The starting design is an 88-residue minibinder that lays three β-strands and a helix against its target, an Activator of Hsp90 ATPase homologue 1/2-like C-terminal domain-containing protein from Solimonas. All structures and binding effects described here are computed, not measured.

Target sequence: MPASRSRRRRGGGSMQRPVLHSVSVSQDYVLPLGEVFDSWLRPEALSQWLRMEAEPPSGVEIDRRVGGAFEIRLKCAGDEVPLRGAYLEIDRPSRLMFTWISPGTDQRESIVTLDLQPQGQGTRLTLTHDGLPSAQHAQEHVEVWTALLPRIGG

Starting binder: MLKAEDKDLGITLEFDPKDPQPSSVSKGKITIKFYPLSKSEDGRLNFYLELIKEDGEAKRQMYSAPAEKEKLKEGVKEAIEDIVREAQ

Computed backbone of the complex, before any changes:
Amino acid sequence: MPASRSRRRRGGGSMQRPVLHSVSVSQDYVLPLGEVFDSWLRPEALSQWLRMEAEPPSGVEIDRRVGGAFEIRLKCAGDEVPLRGAYLEIDRPSRLMFTWISPGTDQRESIVTLDLQPQGQGTRLTLTHDGLPSAQHAQEHVEVWTALLPRIGG
Amino acid sequence: MLKAEDKDLGITLEFDPKDPQPSSVSKGKITIKFYPLSKSEDGRLNFYLELIKEDGEAKRQMYSAPAEKEKLKEGVKEAIEDIVREAQ
């Protein structure tokens, strides 16, 4: 079982690569690409689909530009739970990439990438969530996204 | 502007170490995208690389390196070498 040894690199080793986990989920929509894309960037659309309970988020604030920050304050058991991050890439209507920081990530900076492709007159969204701290966090996010994504548009 | 250069691959990635911004470089059949993230409390820059092959297959990896100019250049170069190797 010698294959588990890390390789040593000459030259100092300034770089570190943490052991992190990734998940991917897909969802098909009858909505066109632009509408699915915009539902991630419009506060009223986010308030309709992005919630863990029947009560909508108490606030959605978005600075819609690369480097811009967002904050979504979810309601959970009478408390506010902030979800926050910043946009890394905005390429309407086909790609959106942003950081994602929440209690579900143990307050660690994770990365969500949305890739949107035409599917007839509708849309196939592939969401990749990277930088998760454990396999358990990764599985929990599969469950969360699988429950949430069908709510877009509907 | 700092240049993180891999001479063997002919890849040069430029960024401003004081205010790093997303950037990309393409060479031959691969594209490498650089996404600077937050700085940690211990003075390291977290960053994310995406390597995209001609067929659309992508490899993505999070890294960190000290934010000091020369160490950051070295760390980003090492990360480029790492993600290229991992994509083989």

The binder's Tyr35, Leu37 and Tyr48 cover a hydrophobic patch formed by Leu88, Met97 and Ile111 on the target's strands. Around it, binder Lys33, Glu50 and Arg60 form salt bridges with target Glu89, Arg95 and Asp115, respectively. The binder's sixth strand and helix hold a target loop running from Gly13 to Arg17. Each mutant is compared with its parent, the best design so far.

Grafting Ser26 to Glu, Tyr48 to Leu, Lys71 to Glu and Asp82 to Glu onto the starting design greatly loosens its predicted grip. In the parent, Tyr48 lies against target Met97, Ile111 and Asp130, and Asp82 pairs with target Arg17. Leucine may cover the patch less well than an aromatic ring, but the mutant cannot be placed reliably enough to tell.

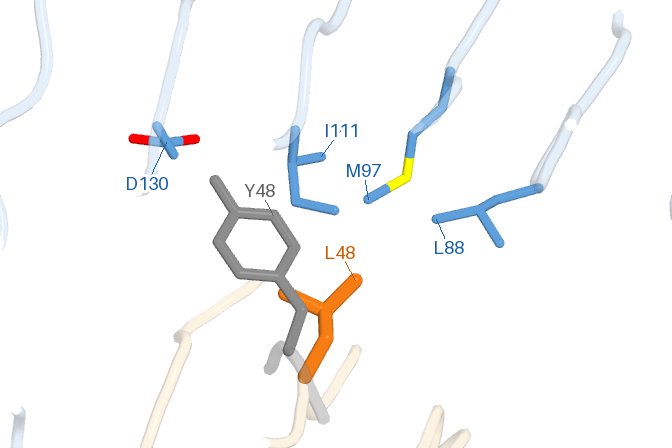
Tyr48 to Leu beside target Leu88, Met97, Ile111 and Asp130, with the old side chain gray, the new orange and target residues blue. Dashes in these pictures mark polar contacts in a single prediction; the text follows the consensus of the predictions, so the two can differ.

For Tyr48 to Arg, Tyr63 to Arg, Glu74 to Ile and Arg85 to Asp, the prediction is much weaker binding. No dependable complex emerges. Plausibly, charge suits neither tyrosine site: position 48 faces the hydrophobic patch, while the parent's Tyr63 rests on the target's Met15 and positively charged Arg17.

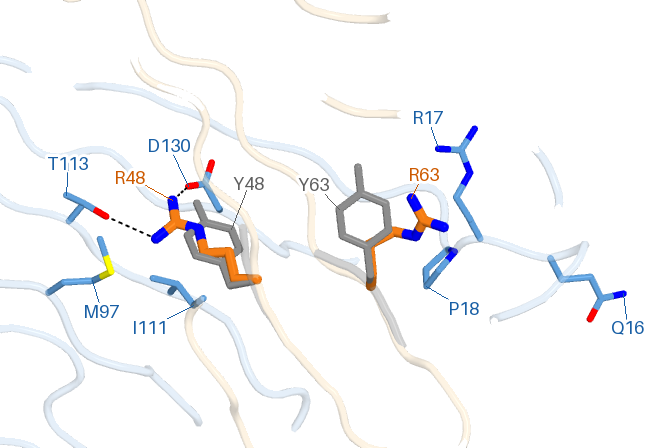
Tyr48 to Arg and Tyr63 to Arg, with target Arg17, Met97, Ile111 and Asp130.

Changing Tyr35 to Arg, Leu37 to Lys, Glu74 to Asp and Gly75 to Gln in the binder sharply weakens modelled binding. Its position on the target is again uncertain. The original helix residues only graze the target, whereas Tyr35 and Leu37 both cover target Leu88, so the new charges over hydrophobic surface are the likelier cause.

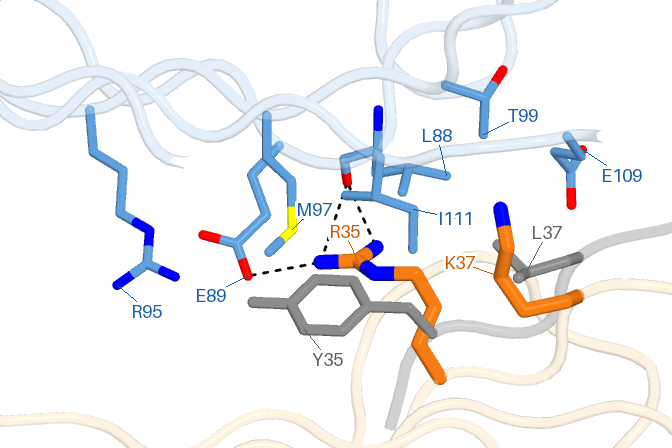
Tyr35 to Arg and Leu37 to Lys, with target Leu88, Met97, Glu109 and Ile111.

Introducing Lys33 to Asp, Tyr35 to Phe, Ala65 to Val and Glu78 to Met loosens the computed hold. Binder positions 33 and 35 lose their salt bridge and hydrogen bond to target Glu89, and the binder's Arg60 bridge also breaks. Val65 and Met78 touch target Met15, but methionine cannot reproduce the glutamate's hydrogen bonds to the loop backbone. Some of these polar losses probably matter, though none is isolated here.

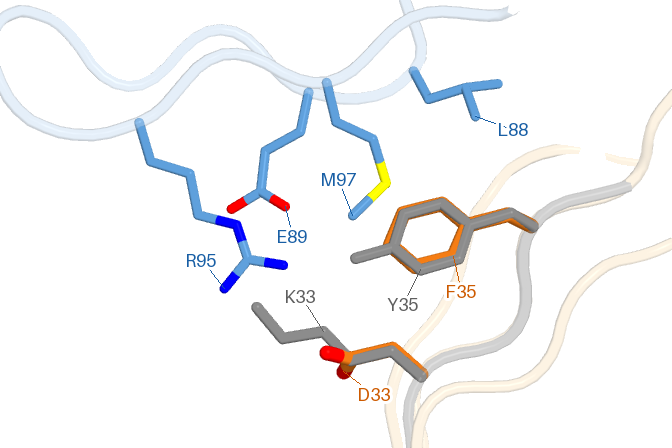
Tyr35 to Phe and Lys33 to Asp, with target Leu88, Glu89, Arg95 and Met97.

For Lys59 to Leu alone, the prediction is essentially unchanged binding. Although this position lies on the binder's sixth strand, neither side chain makes lasting contact with the target. The starting design remains the parent.

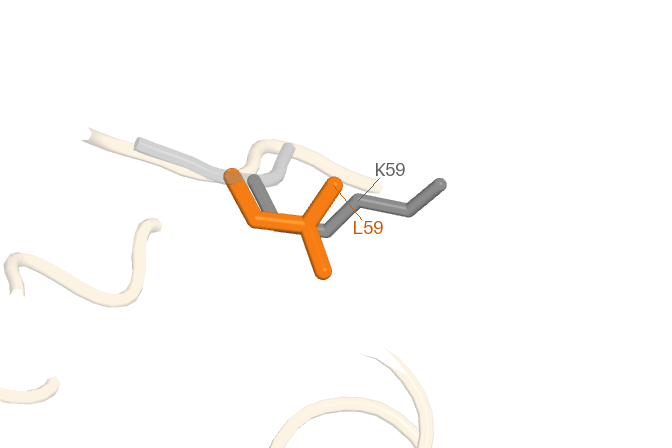
Lys59 to Leu, with no target residue near enough to draw.

Pro22 to Ile, Tyr35 to Leu, Leu37 to Tyr and Ala65 to Ser in the binder greatly weaken predicted binding. Ile22 reaches target Glu89, but Leu35 gives up target Met97 and Tyr37 gives up target Leu88. Binder Ser38 also loses its backbone hydrogen bond to target Glu109. Since the mutant swaps a ring and a branched chain along the fourth strand, shape appears to matter as well as hydrophobicity.

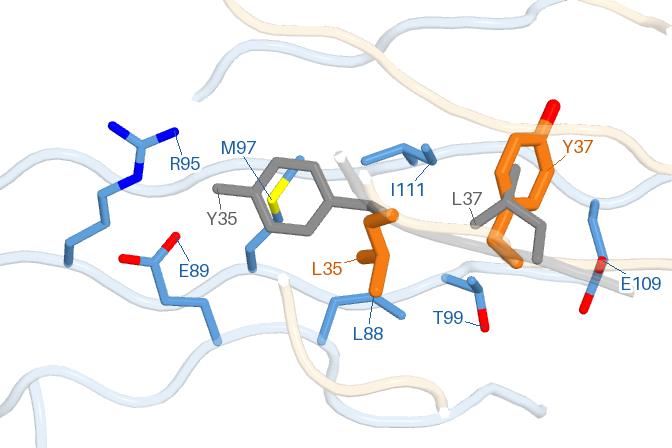
Leu37 to Tyr and Tyr35 to Leu, with target Leu88, Met97, Glu109 and Ile111.

Placing Tyr35 to Leu, Ser38 to Met, Asn46 to Lys and Glu81 to Phe on the parent severely loosens its modelled grip. Binder positions 35 and 37 both leave target Leu88. Met38 keeps the backbone hydrogen bond to target Glu109 but lacks serine's hydroxyl for the side-chain bond. A new contact between binder Phe81 and target Arg9 apparently cannot compensate.

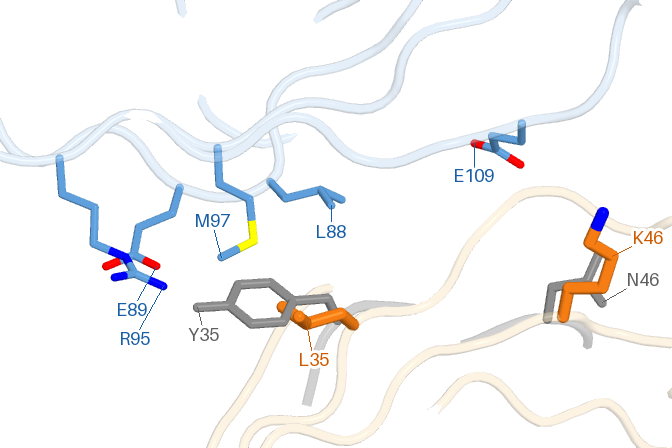
Tyr35 to Leu and Asn46 to Lys, with target Leu88, Met97 and Glu109.

With Asp82 to Asn, the prediction is about the same binding. This binder helix residue still touches target Met15, and a hydrogen bond to target Arg17 succeeds the salt bridge. A neutral partner may suffice because binder Glu86 also pairs with that arginine. The replacement is not kept.

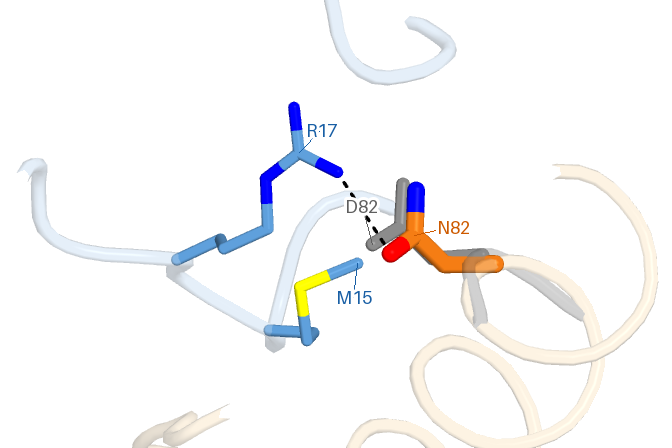
Asp82 to Asn, with target Met15 and Arg17.

Lys18 to Glu in the binder strengthens predicted binding. Neither side chain engages the target steadily, but nearby in the same loop Pro20 settles against target Val66 and Gly67, and Gln21 against target Val66. The charge reversal may therefore act indirectly, by altering how the loop sits. This mutant becomes the parent.

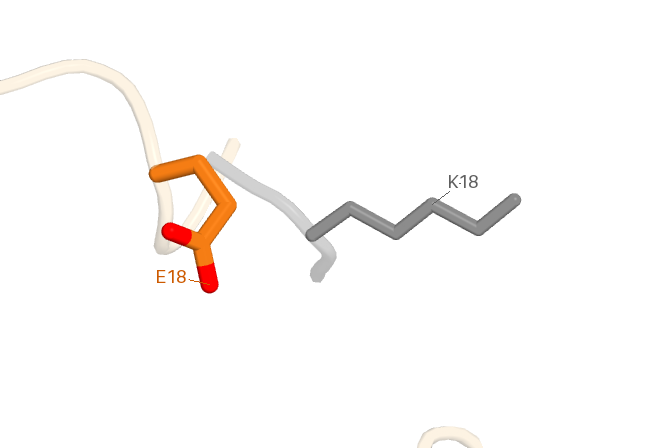
Lys18 to Glu, with the old binder superimposed on the new pose and no target residue near enough to draw.

Grafting Pro22 to Val, Ser38 to Tyr, Arg44 to His and Tyr63 to Lys onto the new parent greatly loosens its computed grip. Tyr38 touches target Glu109 without serine's hydrogen bonds, and positions 44 and 63 release the target loop. The whole binder shifts, losing the backbone pairing between its Ser64 and target Gln16. The damage is too widespread to assign to one replacement.

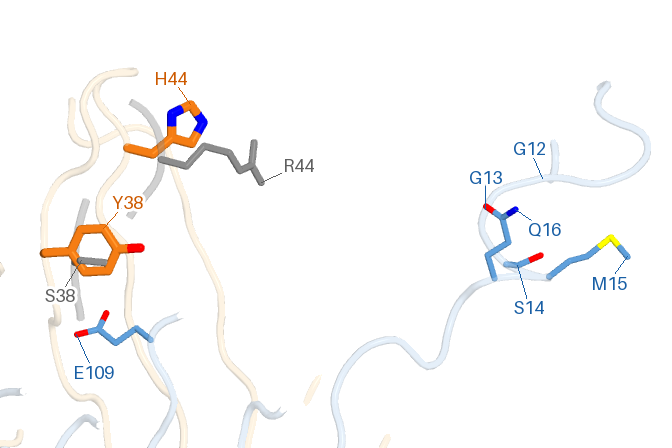
Arg44 to His and Ser38 to Tyr, with target Ser14, Gln16 and Glu109.

For Leu9 to Arg, Pro20 to Leu, Leu37 to Ile and Ser38 to Glu, the prediction is far weaker binding. Glu38 puts a negative charge beside target Glu109, probably turning a hydrogen-bonded pair into a repulsive one. The binder loop also forfeits its recently gained contacts, and Ile37 trades target Ile111 for target Thr99.

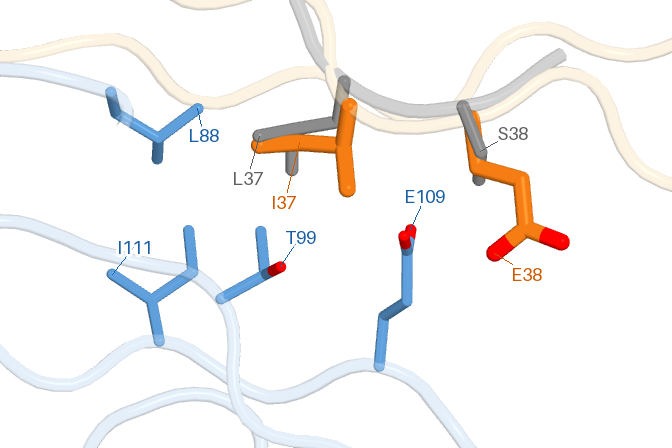
Leu37 to Ile and Ser38 to Glu, with target Leu88, Thr99, Glu109 and Ile111.

Tyr35 to Phe in the binder leaves modelled binding much as it is. The ring stays on target Met97 and now leans on the target's Glu89 rather than Leu88. The lost hydrogen bond to Glu89 thus seems dispensable. The parent retains tyrosine.

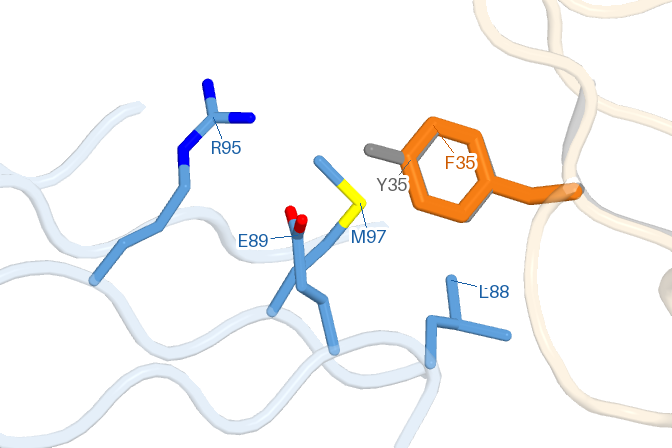
Tyr35 to Phe, with target Leu88, Glu89, Arg95 and Met97.

Introducing Arg44 to Gln leaves the predicted grip about the same. Arginine, on the binder's fifth strand, hydrogen-bonds to the target's Gln16 and Ser14 backbone, whereas glutamine makes no persistent contact. Such bonds may gain little over bonds to water. The parent is unchanged.

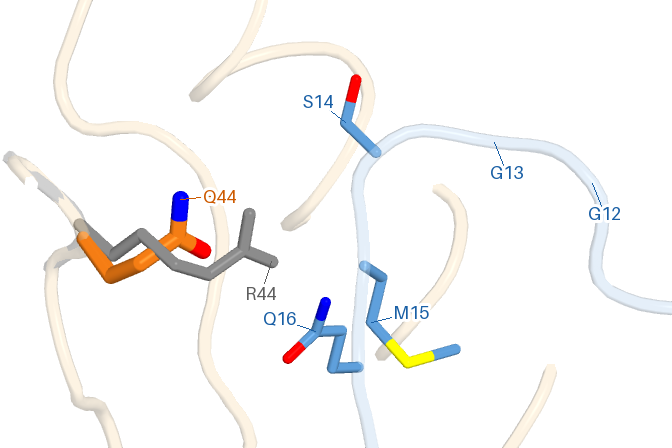
Arg44 to Gln, with the target loop from Gly12 to Gln16.

With Pro20 to Glu, Leu37 to Lys, Arg44 to Asn and Ala65 to Ser, the prediction is greatly reduced binding. Salt bridges form from binder Glu20 to target Arg65 and from binder Lys37 to target Glu109. However, position 37 abandons target Leu88 and Ile111, binder Ser38 loses its hydrogen bonds, and binder Tyr48 slips off target Met97. The new ion pairs seem a poor exchange for the original fit.

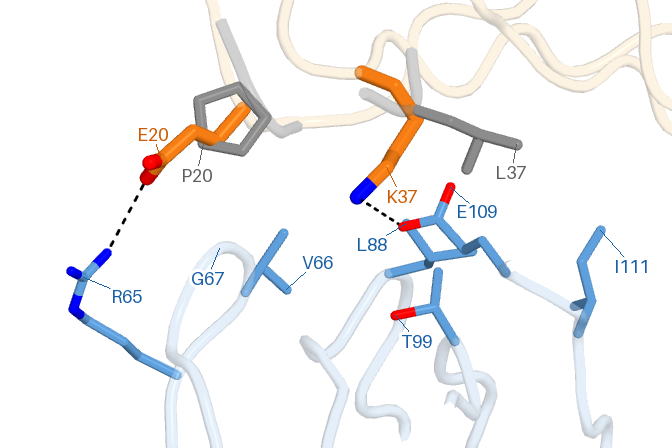
Leu37 to Lys and Pro20 to Glu, with target Arg65, Leu88, Glu109 and Ile111.

Asp6 to Ser, Lys39 to Glu, Tyr48 to Phe and Lys59 to Leu in the binder strengthen predicted binding. Of these, only position 48 steadily contacts the target, where phenylalanine preserves the packing against Met97, Ile111 and Asp130 while dropping the hydrogen bond to Asp130. Binder Tyr35 gains packing against target Glu89, and binder Arg60 against target Asp130. A less polar ring may suit the patch, but the contacts do not establish which replacement helps. All four are kept.

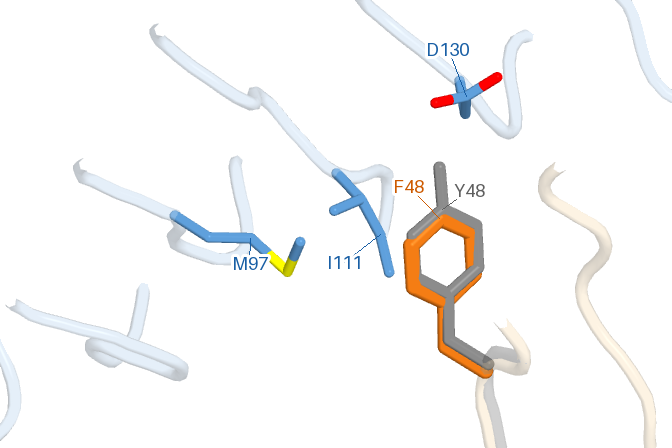
Tyr48 to Phe, with target Met97, Ile111 and Asp130.

This last mutant is the best design, and is predicted to bind far better than the start. It carries Asp6 to Ser, Lys18 to Glu, Lys39 to Glu, Tyr48 to Phe and Lys59 to Leu.

Final binder: MLKAESKDLGITLEFDPEDPQPSSVSKGKITIKFYPLSESEDGRLNFFLELIKEDGEALRQMYSAPAEKEKLKEGVKEAIEDIVREAQ

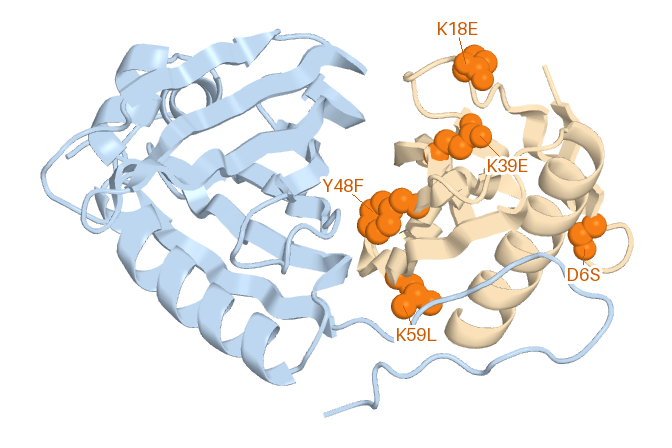
The final complex, with the target pale blue, the binder pale orange and side chains that differ from the start as orange spheres.

For this target, the predictions favor a binder that covers the hydrophobic patch with aromatic rings at positions 35 and 48, neither needing a hydroxyl, and leucine at 37. Beside them, a small hydrogen-bond donor such as Ser38 suits target Glu109. The favored designs hold the target's Gly13 to Arg17 loop with the binder's Tyr63, Ser64 backbone and helix carboxylates, and retain the salt bridges around the patch. Binder Glu18 appears to help Pro20 and Gln21 extend the interface, while positions 44 and 82 each tolerate a neutral amide.

The predictions disfavor positive charge at binder positions 35, 37, 48 and 63, leucine in place of either central ring, and bulky or acidic residues at 38. These warnings come from mutants with several replacements, so each is an inference from recurring patterns.